Engineer: The target is a cold-shock protein from Pseudomonadota: MTGTGTTKWYNMHKGIGFITHDGSKEDVIVRLATLHAAGLAQLAEGQRLEFEARMGSQGLEAIMVRPI

The starting antibody Fv is: VH: EVQLVQSGAEVKKPGSSVKVSCKASGYIFKLEFISWVRQAPGQGLEWMGEILPAIGQTYYAQKFQGRVTITADESTSTAYMELSSLRSEDTAVYYCAREKDFEDLLDYWGQGTLVTVSS VL: NFMLTQPHSVSESPGKTVTISCTRSSGSIGSSYVQWYQQRPGSAPTTVIYRNSERPSGVPDRFSGSIDSSSNSASLTISGLKTEDEADYYCQSLDFSANAYVFGGGTKLTVL

In silico complex, binder last:
Amino acid sequence: MTGTGTTKWYNMHKGIGFITHDGSKEDVIVRLATLHAAGLAQLAEGQRLEFEARMGSQGLEAIMVRPI
Amino acid sequence: EVQLVQSGAEVKKPGSSVKVSCKASGYIFKLEFISWVRQAPGQGLEWMGEILPAIGQTYYAQKFQGRVTITADESTSTAYMELSSLRSEDTAVYYCAREKDFEDLLDYWGQGTLVTVSS
Amino acid sequence: NFMLTQPHSVSESPGKTVTISCTRSSGSIGSSYVQWYQQRPGSAPTTVIYRNSERPSGVPDRFSGSIDSSSNSASLTISGLKTEDEADYYCQSLDFSANAYVFGGGTKLTVL
């Protein structure tokens, strides 16, 4: 899955959060490692992102993000 | 509405284990942390640990590390807390609570489960 | 690791104002949000303040919260005290270095 979405929440101390996909309204897991790969340390609630996600054992997870 | 319904009171002997359940409804269970907090008679609130069910990520208070195990079952929207090697000082009311993601707030609490440890 | 210290008890007359303190032992009080919970006997806690100063829907505006960096503390202030405010009050914050939530020891409020 590729698309745009909005950060639902991100906990910087726990290194995990969720992005809501604009089209499907599905929630996508985002982890610190993926943010670091994009040069980000954290996300604010409401941060707009372009992302690529894949289905994992725990649900959809972002593998790439980019601020927009 | 969000609800957290816990299993009933238990009486246990020292050295045994207890497993308390917390069934959630009214929200997307896997997407929110569930914390466990206990309260000994006449004492304050004590945070034990938490889980994010979507990935099974847990965090435990140092005091309980090695004695507490927190799990979640997405298919039944139920979290569990198991405390082993029970002692009399583990006599308490055990609460589950949902963590509101961005505020570090425990916004909905279960009714509590009394666990009594006596010989 | 830090502790949150509250007075064991406070009391005040109906209609008056009380302030309950919550002092952080190390690191800045401003590093994490402070929540306040009310607990009546035999009941689970309920939120009266979150994010230092925000009130949930249904909590009267006579409940207010603040933080003070100079004393490294948070405060819950209840004005216009009513007998139904008689309860135990707990502050709570995140210790992000330990990935652990910390509760204050609790304060028994008596309304006489």

Analyst: All structures here, and all verdicts on binding, are computed rather than measured.

Engineer: With each chain numbered sequentially, H: and L: marking the heavy and light chains and target residues left unprefixed, what does H:D104->S in CDR-H3 do?

Analyst: It is predicted to weaken binding. The aspartate only grazes N11, and the serine design cannot be placed reliably on the target. So faint a contact does not explain the loss. The starting design remains the incumbent.

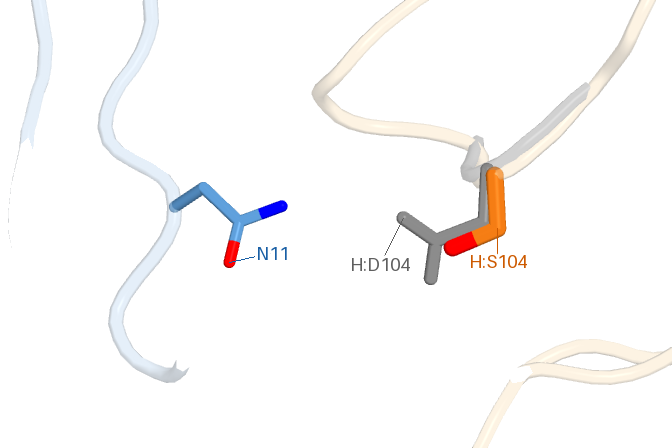
H:D104->S near N11, overlaid on the earlier pose, with the old side chain gray, the new one orange and the target blue. Dashes in these pictures mark polar contacts in a single prediction; the text goes by what most predictions agree on, which may be fewer bonds.

Engineer: What about H:A54->Y in CDR-H2?

Analyst: That design is expected to be a weaker binder. The alanine lightly touches F18 and Q58, and with tyrosine no dependable binding mode emerges. A large ring may not fit where a methyl group sits.

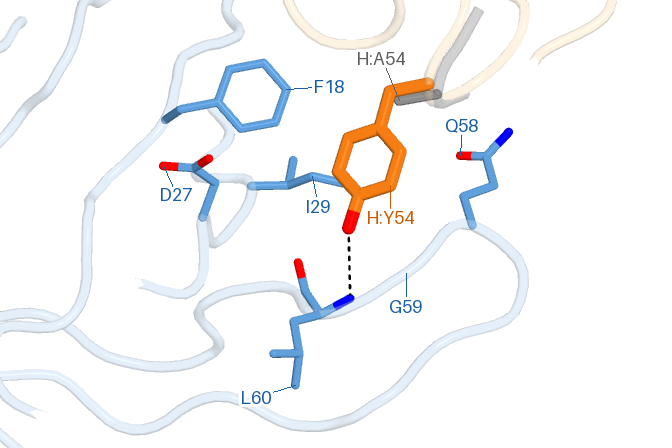
H:A54->Y with target residues including F18, I29 and Q58.

Engineer: And H:F102->L in CDR-H3?

Analyst: A predicted loss. The phenylalanine rests against W9 and E45, while the leucine design's placement is uncertain. Leucine may suit neither neighbour, having no ring for the tryptophan and no charge to complement the glutamate.

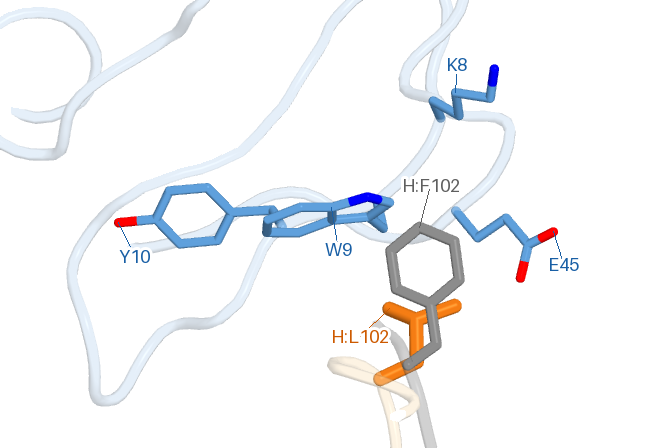
H:F102->L beside target residues K8, W9, Y10 and E45.

Engineer: Suppose H:L31->K in CDR-H1 is combined with H:A54->I, H:I55->D and H:F102->L.

Analyst: The modelled interface deteriorates, leaving no trustworthy pose. In the incumbent, H:L31 lies against F18 and D27, and H:I55 contacts I16, I29 and Q58, with a backbone hydrogen bond to Q58. Charges may be costly on these largely nonpolar patches, but the contacts at H:54 and H:102 are also at stake, so no single mutation takes the blame.

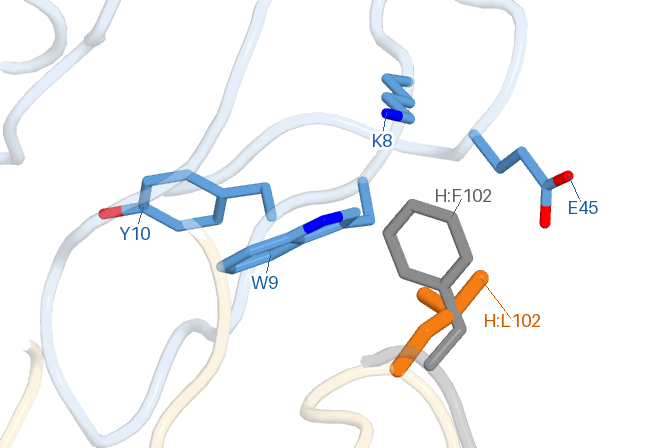
H:F102->L, one of the four mutations, near W9 and E45.

Engineer: How about H:L52->H and H:Y59->T in CDR-H2, with L:F96->Y and L:Y101->I in CDR-L3?

Analyst: Together they are predicted to weaken binding. Beforehand, H:L52 touches W9, H:Y59 lies against K14, L:F96 meets H13, and L:Y101 hydrogen-bonds to K14. The new arrangement is too uncertain to read. Replacing both tyrosines around K14 could matter, though the effects cannot be separated.

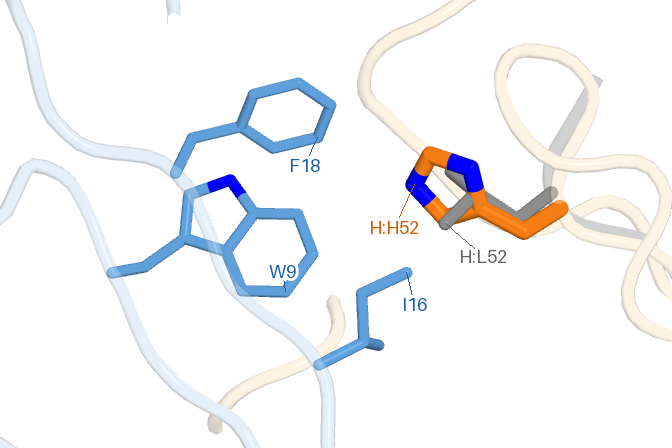
H:L52->H with target residues W9, I16 and F18.

Engineer: What comes of H:L31->K, H:I55->D, H:D101->G and H:F102->L together?

Analyst: A predicted loss, so the starting design is still the incumbent. H:D101 in CDR-H3 leans on W9, and glycine has no side chain to offer there. The other mutations replace hydrophobic residues touching F18, I16 and W9. With no credible pose for this design, any of them might contribute.

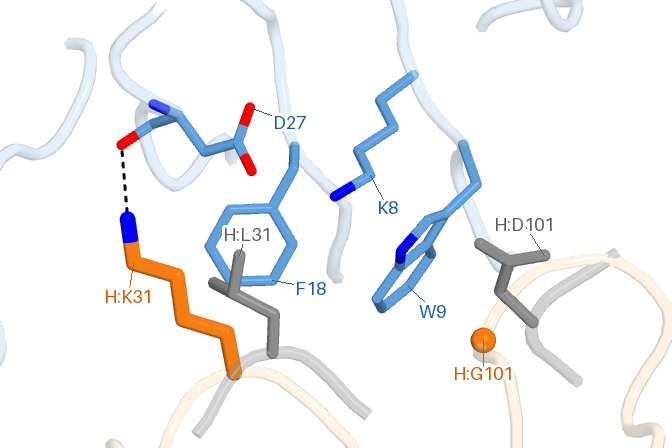
H:L31->K and H:D101->G near K8, W9, F18 and D27.

Engineer: Take H:K30->R in CDR-H1, H:F102->K and H:D104->E in CDR-H3, and L:G30->T in CDR-L1.

Analyst: The modelled interface improves greatly, and this design becomes the incumbent. H:R30 hydrogen-bonds to the backbone of Q58, where the lysine had no lasting contact. H:K102 gives up W9 but stays against E45, plausibly helped by their opposite charges. Neither H:E104 nor L:T30 steadily touches the target. Elsewhere, H:F33 gains contact with W9, and L:N99 with K14. The arginine's bond is an appealing explanation, but the credit belongs to the set.

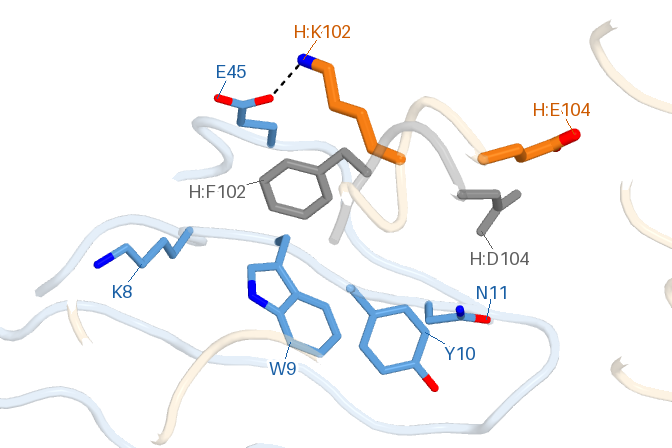
H:F102->K and H:D104->E with target residues including W9, N11 and E45.

Engineer: On that incumbent, what does H:A54->D do?

Analyst: It brings a large predicted loss. The alanine now sits against F18, and the aspartate design finds no convincing placement. Burying a carboxylate against a phenyl ring is generally unfavourable. Taken with the tyrosine result, this suggests a site for something small and nonpolar.

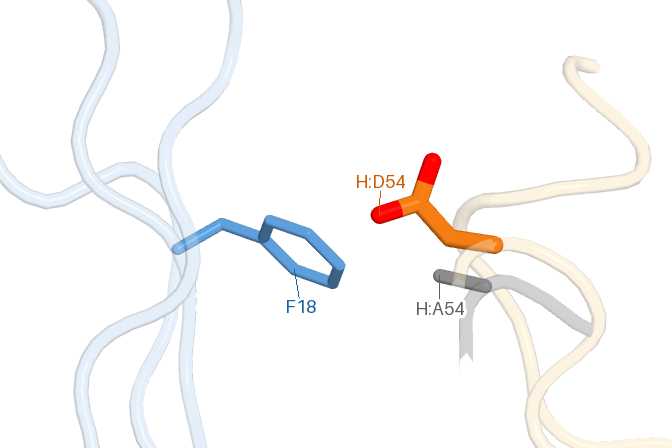
H:A54->D beside target residue F18.

Engineer: And H:L31->K by itself?

Analyst: The design is expected to be a much weaker binder. The incumbent's leucine nestles among K8, F18 and D27, and its backbone hydrogen-bonds to W9. Lysine might seem a partner for D27, but no reliable complex results. It probably covers F18 poorly, and may be repelled by K8.

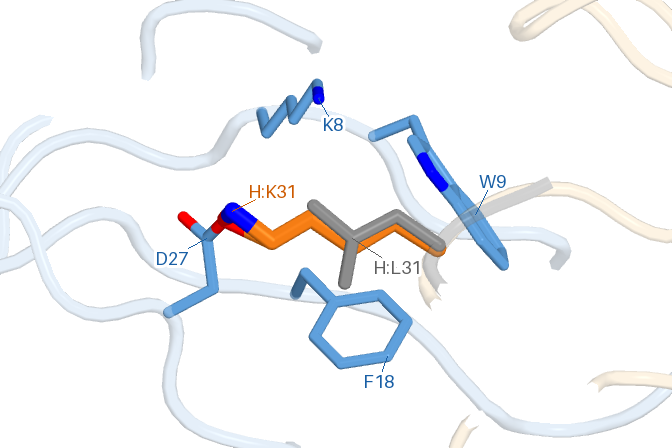
H:L31->K among target residues K8, W9, F18 and D27.

Engineer: What happens with H:Y59->H?

Analyst: Predicted binding is about the same, and the incumbent stays. Histidine lies against K14 as tyrosine does, so either ring seems to serve. H:Q57 gains a hydrogen bond to the K14 backbone, while L:N99 loses its packing against K14.

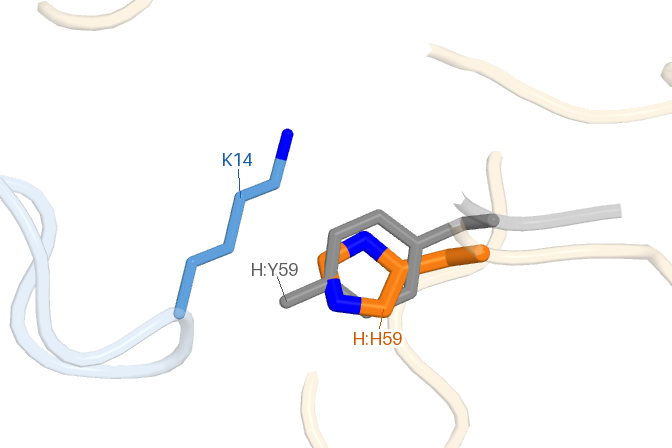
H:Y59->H next to target residue K14.

Engineer: How does H:E32->L in CDR-H1 fare?

Analyst: The modelled interface holds level, and the mutation is not kept. Both side chains merely brush W9, which may be why their chemistry matters little. H:I55 picks up contact with I29, while H:F33 lets go of W9.

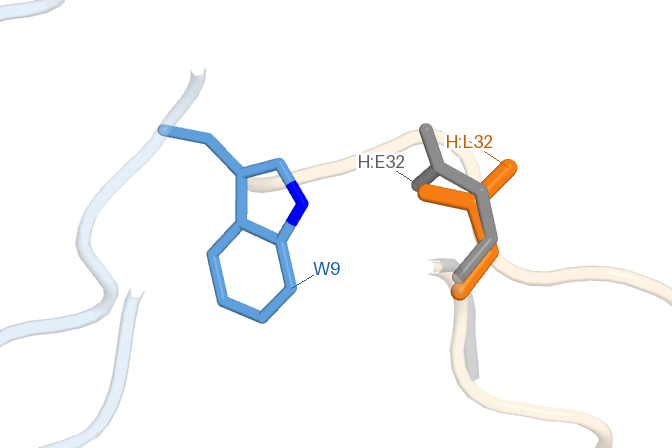
H:E32->L near target residue W9.

Engineer: And H:E50->Y in CDR-H2?

Analyst: It is predicted to weaken binding. The glutamate forms a salt bridge with K14. Tyrosine still touches that lysine but cannot balance its charge, and H:Y59 loses its own contact with it. Packing appears to be a poor substitute for the ion pair.

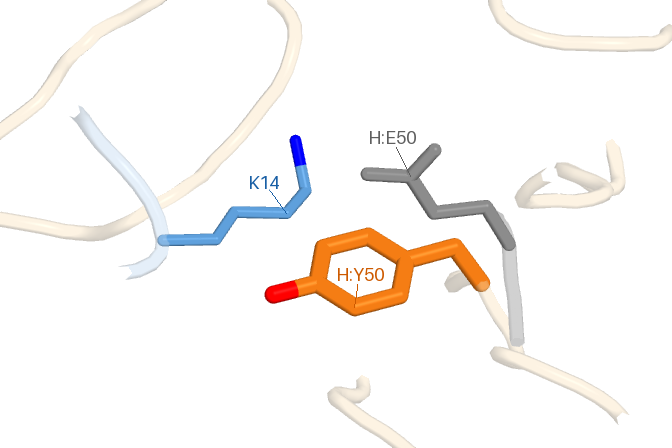
H:E50->Y beside target residue K14.

Engineer: What about H:D101->Q in CDR-H3?

Analyst: This is predicted to strengthen binding, giving a new incumbent. By this stage the aspartate rests against N11. Glutamine hydrogen-bonds to N11 and also lies against W9, although L:N99 loses its packing with K14. The longer, neutral side chain probably suits a spot bordered by both an amide and an aromatic ring.

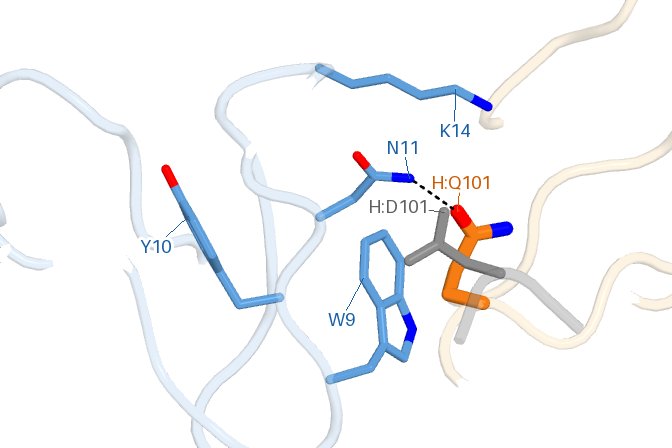
H:D101->Q with target residues W9, Y10, N11 and K14.

Engineer: What does H:I55->V in CDR-H2 do?

Analyst: It yields a predicted gain and is carried forward. Valine keeps isoleucine's contacts with I16 and Q58, including the backbone hydrogen bond to Q58. The smaller branched side chain may fit more comfortably, but the contacts themselves do not explain the improvement.

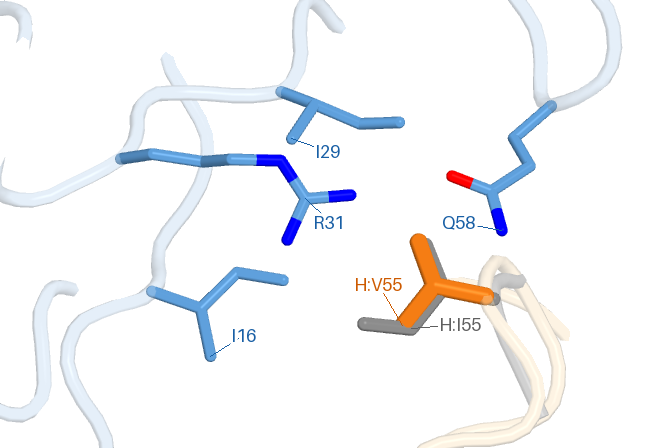
H:I55->V among target residues I16, I29, R31 and Q58.

Engineer: And L:N99->D in CDR-L3?

Analyst: The modelled interface deteriorates, so the asparagine stays. Both residues only skim H13 and K14, leaving the cause unclear. Putting an acid near a lysine evidently does not guarantee a salt bridge.

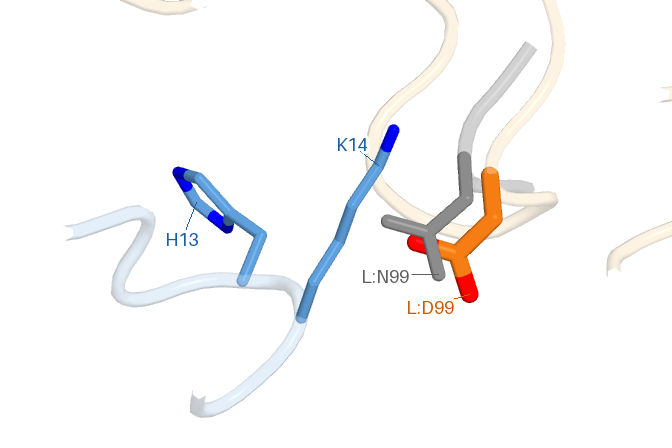
L:N99->D near target residues H13 and K14.

Engineer: Back in CDR-H2, how does H:V55->N compare?

Analyst: It is predicted to weaken binding sharply. Asparagine preserves both the packing and the backbone hydrogen bond with Q58, but loses I16. Since isoleucine and valine both reach I16, that hydrophobic contact is probably much of this position's value.

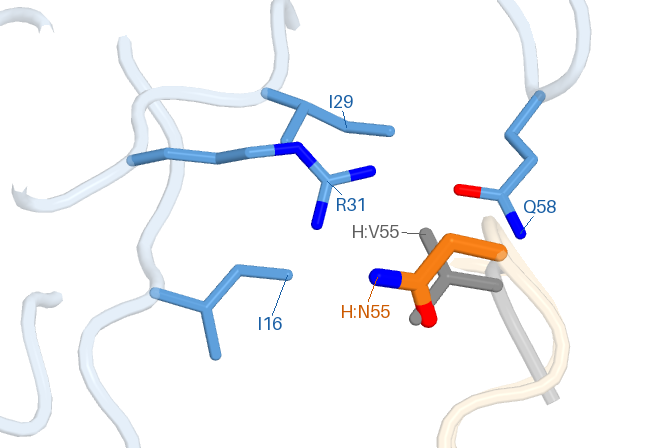
H:V55->N with target residues I16, I29, R31 and Q58.

Engineer: What about L:E54->N in CDR-L2?

Analyst: Expected binding is essentially unchanged, and the incumbent stands. Neither residue makes a persistent contact with the target, so removing the charge presumably has little to act on.

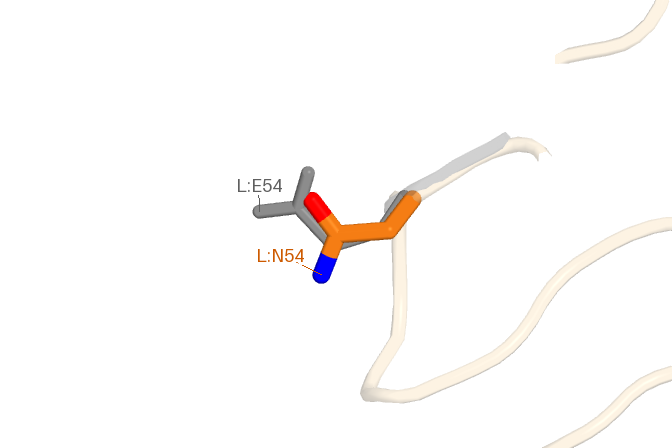
L:E54->N, with no target residue close enough to be drawn.

Engineer: Which design is best overall?

Analyst: The one carrying H:K30->R, H:I55->V, H:D101->Q, H:F102->K, H:D104->E and L:G30->T. Its interface is confidently modelled, and it is expected to be a far stronger binder than the start: VH: EVQLVQSGAEVKKPGSSVKVSCKASGYIFRLEFISWVRQAPGQGLEWMGEILPAVGQTYYAQKFQGRVTITADESTSTAYMELSSLRSEDTAVYYCAREKQKEELLDYWGQGTLVTVSS VL: NFMLTQPHSVSESPGKTVTISCTRSSGSITSSYVQWYQQRPGSAPTTVIYRNSERPSGVPDRFSGSIDSSSNSASLTISGLKTEDEADYYCQSLDFSANAYVFGGGTKLTVL

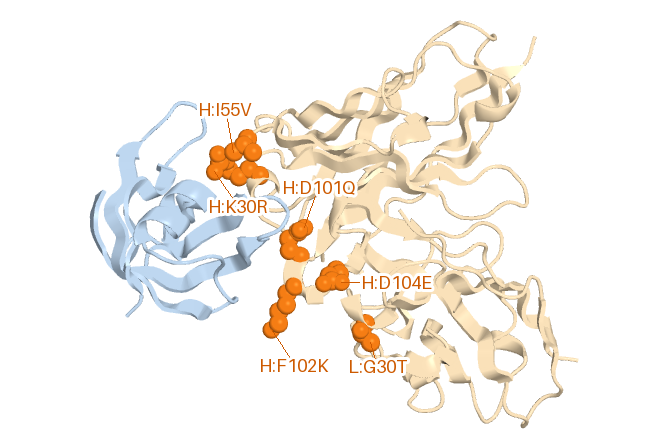
The final complex, with the target pale blue, the binder pale orange and the side chains that differ from the start as orange spheres.

Engineer: What does this target want from a binder?

Analyst: The predictions favour nonpolar cover for the strand residues W9, I16 and F18, supplied by H:L31, H:F33, H:L52, H:A54 and H:V55. Size appears to count, with alanine preferred at H:54 and valine over isoleucine at H:55.

They also favour acids and rings around the loop residue K14. H:E50 and H:E99 form salt bridges with it, tyrosine or histidine at H:59 lies alongside, and H:Q57 bonds to its backbone, while L:F96 covers neighbouring H13. Long polar side chains complete the modelled interface: H:Q101 at N11 and W9, H:R30 at the Q58 backbone, and H:K102 at E45, though the last two are supported only as part of a group.

The changes to avoid, by these predictions, are lysine at H:31, bulk or an acid at H:54, a polar residue at H:55 and loss of the acid at H:50. Leucine at H:102, serine at H:104 and aspartate at L:99 are also disfavoured, for less certain reasons.